# Designing a minibinder against PurS

The target is PurS, a subunit of the purine biosynthesis enzyme phosphoribosylformylglycinamidine synthase, here from Thermomicrobiales.

Target sequence: MKGDSLGRQPWIIEAEIMPRSGVNDPQGEAVMSGLHALGFSGATRVRCGTVIRIETVASSEADAIRQGTEMCERLLANPVIEQYVVSASLATAASR

Starting binder, 91 residues: VSEEEYYITESFLSRGADGRAILTVVVADASGRRYAVASRLSDFAAAVARSGDPVLAALVRSAESLDLKERYSLSRFNGEKARFPLREFLR

Backbone model:
Amino acid sequence: MKGDSLGRQPWIIEAEIMPRSGVNDPQGEAVMSGLHALGFSGATRVRCGTVIRIETVASSEADAIRQGTEMCERLLANPVIEQYVVSASLATAASR
Amino acid sequence: VSEEEYYITESFLSRGADGRAILTVVVADASGRRYAVASRLSDFAAAVARSGDPVLAALVRSAESLDLKERYSLSRFNGEKARFPLREFLR
């Protein structure tokens, strides 16, 4: 069964969500402490974020990015403490 | 830090859930791949101040001058080239 043949195709949205600059990152602090205990004493800053990949139907890269941006704004990210970068790629065009 | 040249394809100012300004800038790299970057306007301004790019500085100043009630498109920057600090938003 085919989707919308007018150019809507499966896309993979990638949302990379990071703590805002200057916001405390307790997970990063705990990871850094653990790295120091294991002998990685050169680790001076650890920042932890989330990568979310979403398959969706979109008519273009710009449309997929608009969808992903809205998903972040409405659900995936808390703008009080987080920032994000959204990109997209065709789900079926592996090497374009 | 890689601050490659990008083309600005879209930018807009909106209000986040806490009522604060969020700047979203969509950039394209040389291969044409797009990245939508969203951050609080104040954090964006700090990143731009560190990098010193004059196009981005003008964009930030324009966004700062708007009364934040609705979503505002900053379309006059579309097509401009800038050394965009993408890495600042991924770390």

The site includes the target strand running from Q83 to S87, an adjacent helix and nearby loops. The binder's third strand lies alongside that target strand, pairing with it backbone to backbone. Every structure and binding effect here is a model prediction, not an experimental finding.

Each variant is made from, and compared with, the best design so far, called the template. Changes always refer to binder residues.

## 1. Y35N+A36M+F89M

On the third strand, Y35 packs against target V85 and S87, and A36 pairs with the backbone of target V86. F89, in the third helix, grazes target M18, Q83 and V85. If built, would Y35N+A36M+F89M be expected to outbind the template?

Probably not; it is predicted to fall far short. No reliable complex emerges. Losing the tyrosine ring or crowding the paired strands could be responsible.

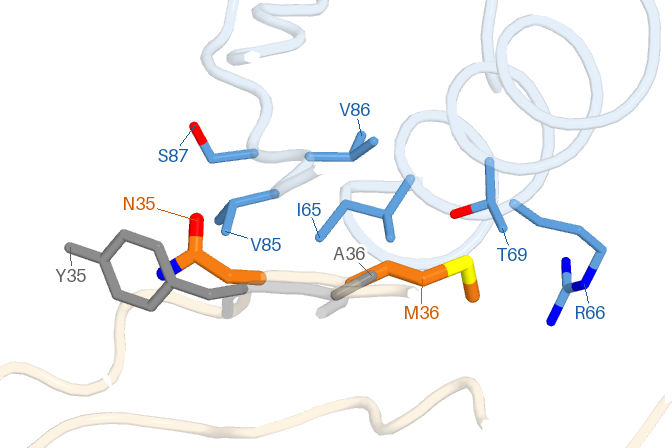
A36M and Y35N laid onto the template's pose near target I65, V85, V86 and S87, with old side chains gray, new ones orange and target residues blue. The close-ups each come from a single predicted structure, whose polar contacts are dashed; a bond that most other predictions lack is treated as absent in the text.

## 2. R33N+R34M+R40K

All three arginines are on the third strand. R33 hydrogen-bonds to target S87. R34 packs against target E61, adding a salt bridge and a backbone hydrogen bond. R40 rests against target R20 despite their like charges. Does R33N+R34M+R40K improve predicted recognition?

No, it worsens greatly, and the binder's placement becomes uncertain. With both ends of the strand altered, no single change can be blamed.

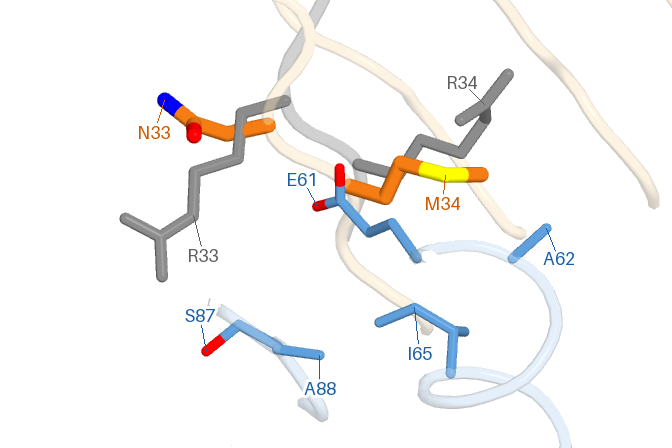
R34M and R33N near target E61, I65 and S87.

## 3. A36L+A38I+D43A

A36 and A38 pair with the backbones of target V86 and Y84, and A38 also packs against Y84. D43, in the first helix, forms a salt bridge with target R20. What is the predicted effect of A36L+A38I+D43A on binding?

Strongly negative. The model cannot settle on a pose. Larger side chains may hold the strands apart, and alanine cannot supply the aspartate's charge.

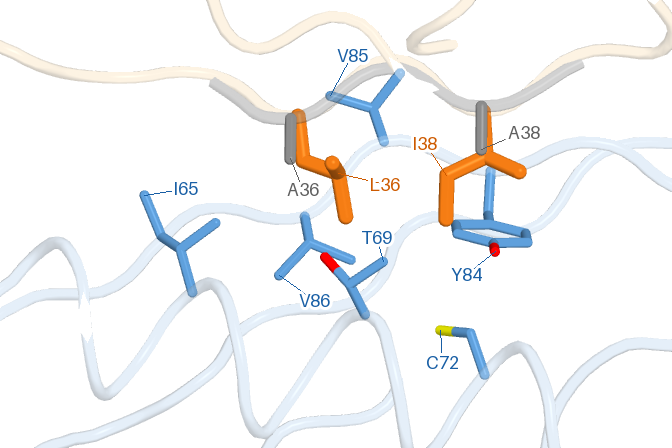
A36L and A38I laid onto the template's pose near target I65, T69, Y84 and V86.

## 4. S42A+E88K+L90I

S42, in the first helix, has no lasting target contact. In the third helix, E88 brushes target Q83, while L90 packs against target E16 and V85. Should S42A+E88K+L90I be considered a downgrade?

Yes, a large predicted downgrade, with no dependable pose. Isoleucine branches close to the backbone and may fit this helix less well than leucine, though the charge reversal could also matter.

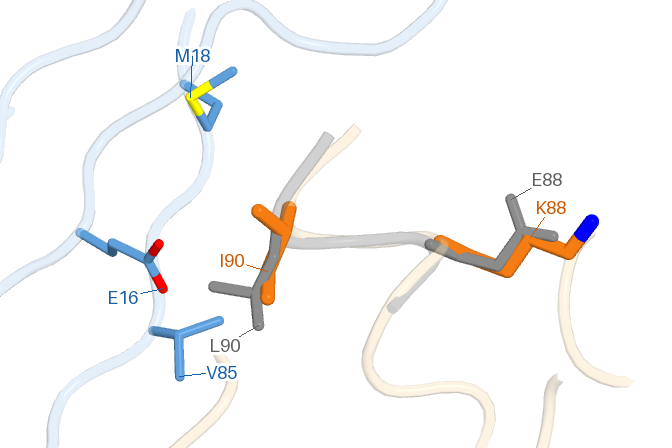
L90I and E88K near target E16, M18 and V85.

## 5. R20S+R34F+V37Y

The binder's own R20, on its second strand, has no steady target contact. R34 engages target E61, and V37 packs against target V85. Does R20S+R34F+V37Y raise, lower or preserve predicted binding?

It lowers it sharply, leaving the docking unresolved. Two aromatic rings may be more than the pairing strand can accommodate.

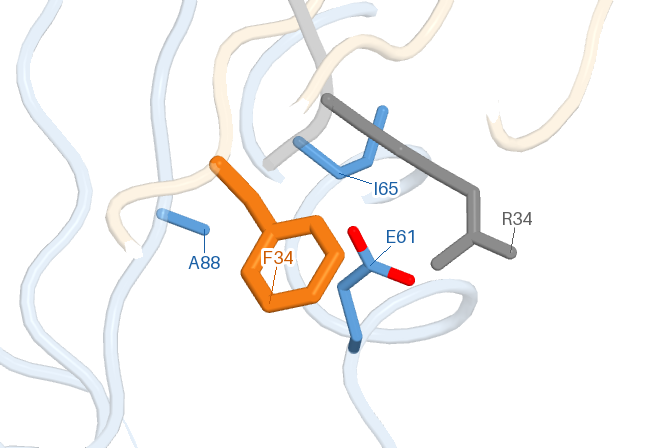
R34F near target E61, I65 and A88.

## 6. A36S+V37E+D43E

A36 pairs with target V86, V37 lies against target V85, and D43 bridges to target R20. Would A36S+V37E+D43E be expected to beat the template?

Probably not; predicted binding is far weaker, and no convincing complex forms. Serine stays small and D43E keeps its charge, so the likeliest suspect is V37E, which puts a carboxylate against a hydrophobic valine.

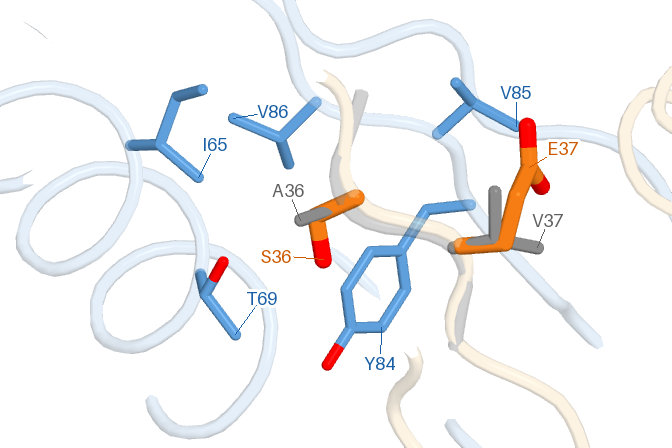
A36S and V37E laid onto the template's pose near target Y84, V85 and V86.

## 7. R33G

R33, early in the third strand, hydrogen-bonds to target S87. Does R33G improve predicted recognition?

No, this change alone makes it much worse, and the pose becomes unreliable. Glycine removes the side chain and makes the backbone more flexible, so the cost may come from a loosened strand as well as from lost contact.

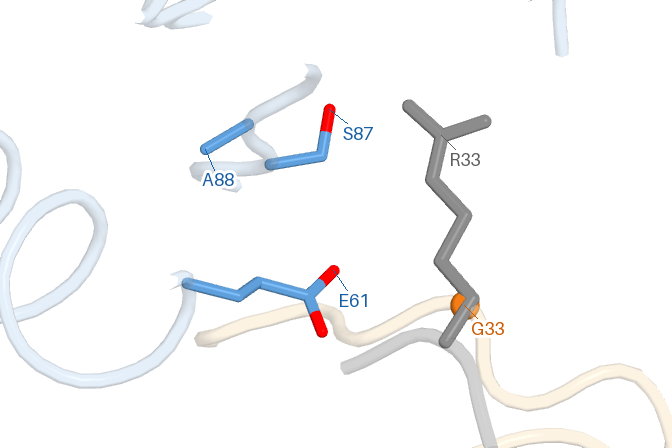
R33G near target E61, S87 and A88.

## 8. A17Y+D18K+L90I

In a binder loop, A17 skims target P79 and D18 packs against target V80. L90 contacts target E16 and V85. How is A17Y+D18K+L90I predicted to affect binding?

Negatively, though less severely than the earlier variants. Again there is no trustworthy pose. L90I has now appeared in two weaker variants, but the added bulk and reversed charge in the loop are equally plausible causes.

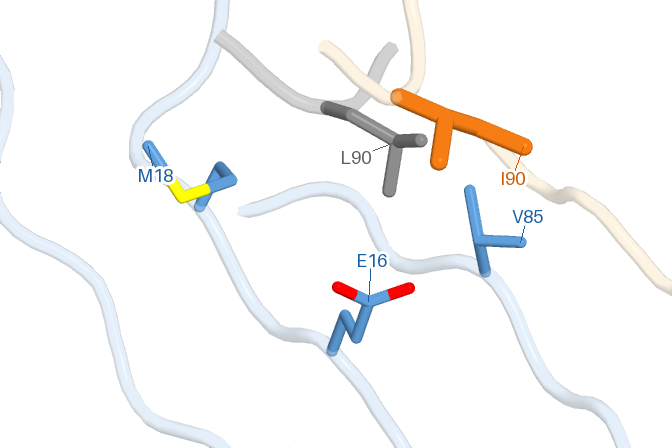
L90I laid onto the template's pose near target E16, M18 and V85.

## 9. V37E+A38T+D43E

V37 packs against target V85, A38 pairs with and packs against target Y84, and D43 offsets the charge of target R20. Is V37E+A38T+D43E a step down from the template?

Yes, a steep one in the prediction, with no clear placement. It shares V37E and D43E with variant 6, which strengthens the suspicion about charge beside target V85 without isolating it.

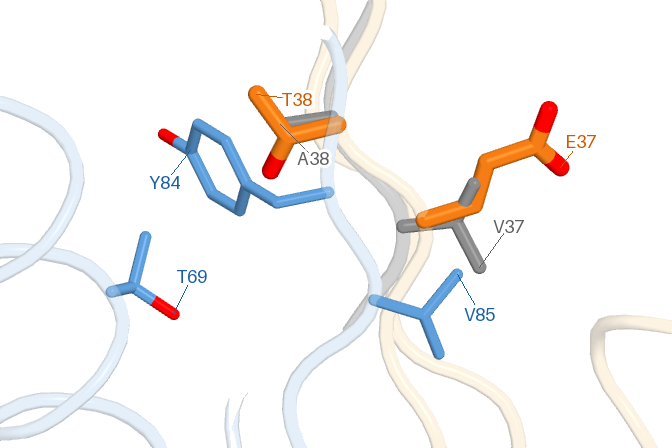
V37E and A38T laid onto the template's pose near target T69, Y84 and V85.

## 10. Y35M+A36Y+A38V

Y35 covers target V85 and S87, while A36 and A38 make the backbone pairing. Consider Y35M+A36Y+A38V: does predicted binding rise, fall or hold?

It falls a long way, and the model finds no firm arrangement. Alternate residues on a strand point the same way, so enlarging both alanines may overfill one face of the joined sheet.

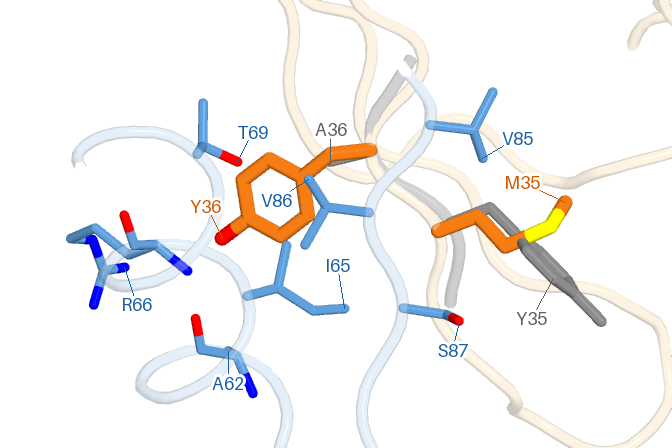
A36Y and Y35M laid onto the template's pose near target I65, T69, V85 and S87.

## 11. A17L+R34Y+F89Y

A17 lightly touches target P79, R34 engages target E61, and F89 grazes target M18, Q83 and V85. If built, would A17L+R34Y+F89Y outbind the template?

Probably not; it is predicted to trail badly, with no credible pose. As in variant 5, an aromatic ring at position 34 may be awkward, although the other changes cannot be cleared.

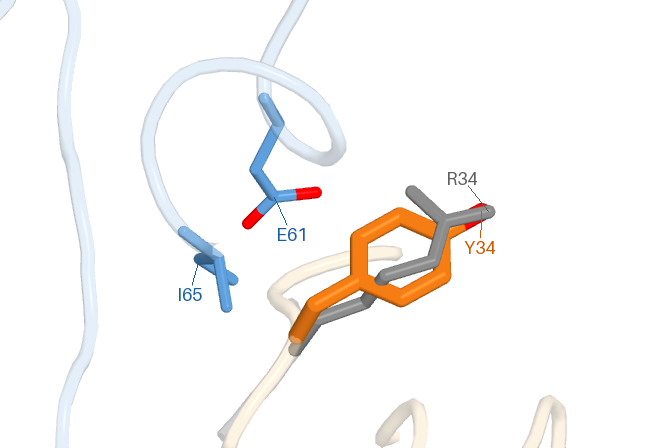
R34Y laid onto the template's pose near target E61 and I65.

## 12. L86G+R91Q

L86, in the third helix, packs against target V85. The terminal R91 sits near the similarly charged target R45. Does L86G+R91Q give better predicted recognition?

No, much poorer, and the binding mode is undetermined. Glutamine should ease the repulsion, but glycine may destabilize the helix and leave a gap where leucine packed.

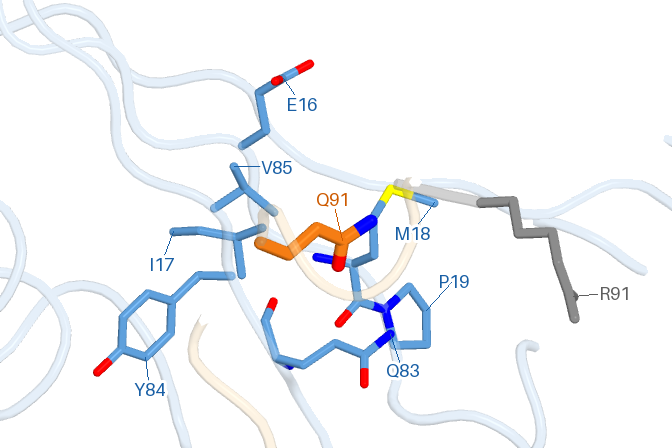
R91Q laid onto the template's pose near target E16, M18 and V85.

## 13. A17E+R34A

A17 only just reaches target P79. R34 meets target E61 through packing, a salt bridge and a backbone hydrogen bond. What is the predicted effect of A17E+R34A?

Positive, and this variant becomes the template. E17 has no steady target contact, while A34 keeps only the backbone hydrogen bond to E61. The salt bridge is therefore dispensable here. A small side chain may let the strand settle more easily, but the contacts do not explain the gain or show which change supplies it.

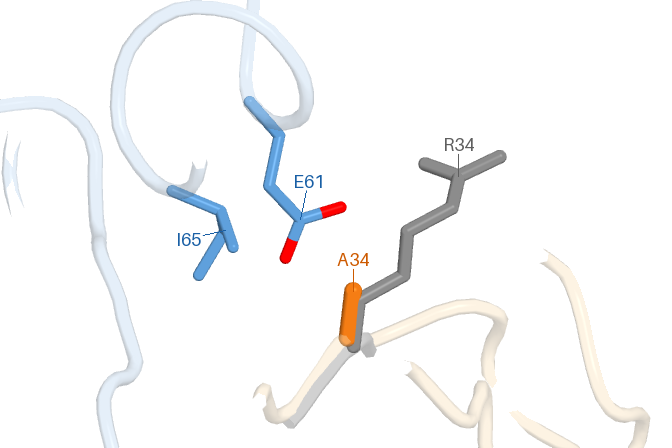
R34A near target E61 and I65.

## 14. G16A

G16, on the first strand, makes no sustained target contact. Should G16A count as a downgrade from the new template?

Yes, predicted binding is weaker. Yet A16 now packs against target P79, and binder R40 gains a hydrogen bond to the P79 backbone. These additions do not account for the loss. Perhaps the chain needs glycine's flexibility as it enters the loop.

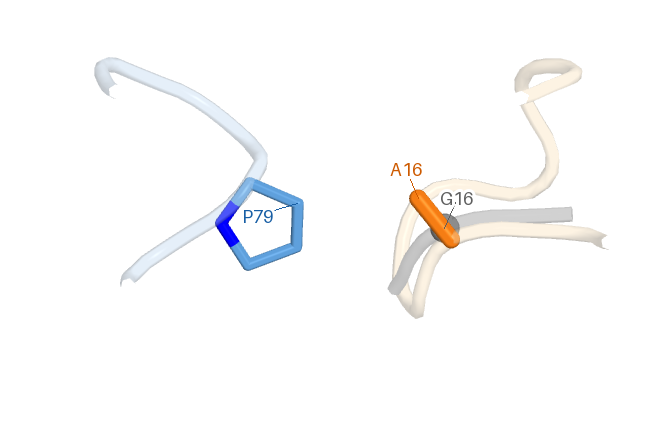
G16A beside target P79.

## 15. S14R+V27I+V37I

S14 and V27, on the first and second strands, have no steady target contacts. V37 packs against target V85. Does S14R+V27I+V37I raise, lower or preserve predicted binding?

It raises it, and all three changes are carried forward. R14 packs against target E73 and forms a salt bridge with it. I37 keeps the hydrophobic contact with V85, while I27 still lacks a steady target partner. Reaching the acidic helix residue is a plausible benefit, though the isoleucines may contribute.

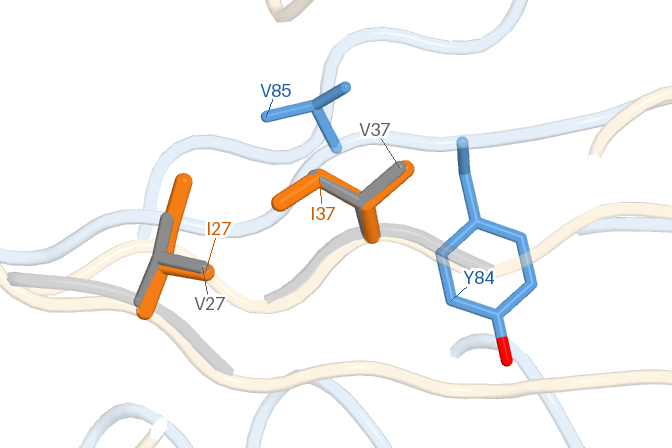
V37I and V27I, shown with target Y84 and V85.

## 16. Y35V+A38V+R71Y

Y35 packs against target V85 and S87, and A38 pairs with target Y84. In this template, R71 on the fourth strand also forms a salt bridge with target E73. Would Y35V+A38V+R71Y be expected to bind better?

Probably not; it falls far behind in the prediction and has no well-defined pose. A smaller surface at 35, crowding at 38 and the missing charge at 71 could each hurt.

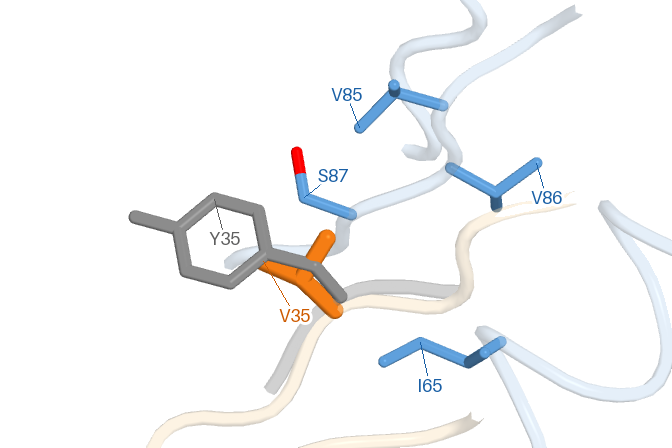
Y35V near target I65, V85 and S87.

## 17. R14Q+R40M+E88D

R14 packs against target E73 and bridges to it. R40 rests against target R20 and now hydrogen-bonds to the backbone of target V80. E88 brushes target Q83. Does R14Q+R40M+E88D improve predicted recognition?

No, it worsens markedly. Q14 scarcely reaches E73, M40 packs against R20 and V80 without the hydrogen bond, and D88 still brushes Q83. The like-charge pairing at position 40 disappears, as does that between binder R91 and target R45. The lost polar contacts seem to outweigh that relief.

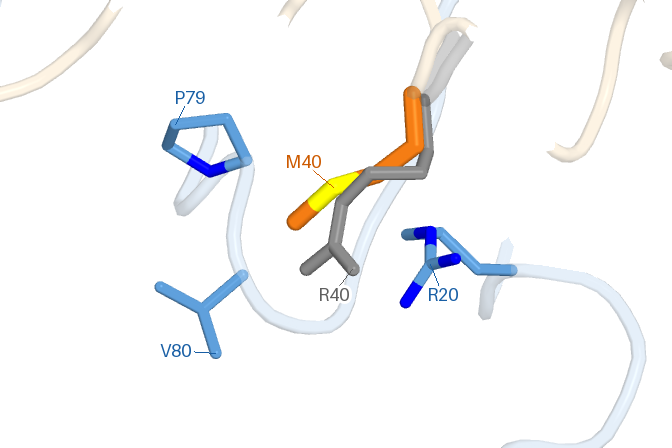
R40M near target R20, P79 and V80.

## 18. Y72E

Y72, on the fourth strand, has no lasting contact with the target. How is Y72E predicted to affect binding?

Positively, so the change is kept. E72 has no steady target contact either, and binder L86 stops packing against target V85. The contacts leave the gain unexplained; it may act through the binder's own fold or charge distribution.

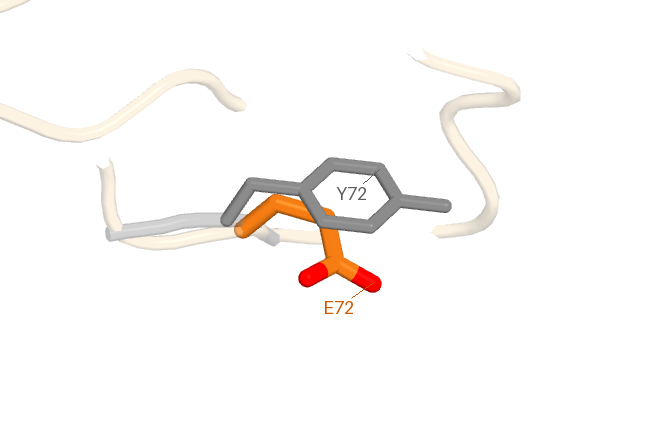
Y72E, with no target residue close enough to be drawn.

## What the predictions favor

The best design is variant 18, which carries S14R+A17E+V27I+R34A+V37I+Y72E. It is predicted to bind far better than the starting design, with a confidently modelled interface.

Final sequence: VSEEEYYITESFLRRGEDGRAILTVVIADASGRAYAIASRLSDFAAAVARSGDPVLAALVRSAESLDLKERESLSRFNGEKARFPLREFLR

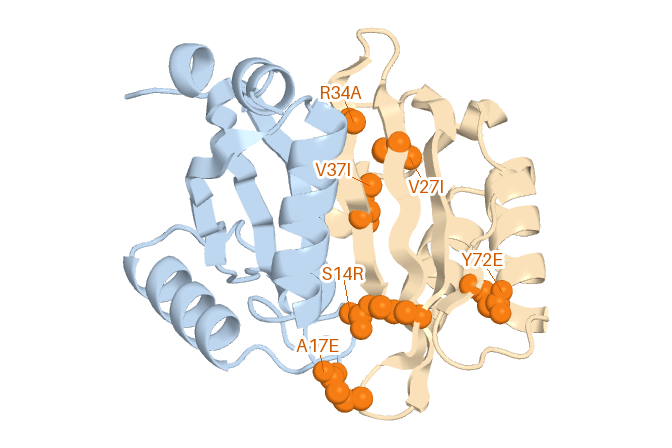
The final complex, with the target pale blue, the binder pale orange and side chains that differ from the start shown as orange spheres.

The predictions favor an undisturbed strand pairing, with small A36 and A38 against target V86 and Y84, and S39 hydrogen-bonding to target Q83. Around target V85 they favor hydrophobic surface, supplied by Y35, I37 and L90. Alanine suffices at position 34, where the backbone holds the contact with target E61.

Arginines at 14 and 71 suit target E73: in the final model R14 packs against it and R71 makes the salt bridge. D43 complements target R20, and R40 packs against that same residue despite its charge. Binder D18 and I22 rest on target V80 and P79.

The clearest things to avoid are glycine at 33 and alanine at 16, each tested alone. R33's hydrogen bond is absent from the final interface, so its value may lie in supporting the strand. Bulk at 36 or 38, charge at 37, aromatic rings at 34 and replacement of Y35 also accompany weaker predicted binding, but only in combinations, so those cautions are less certain.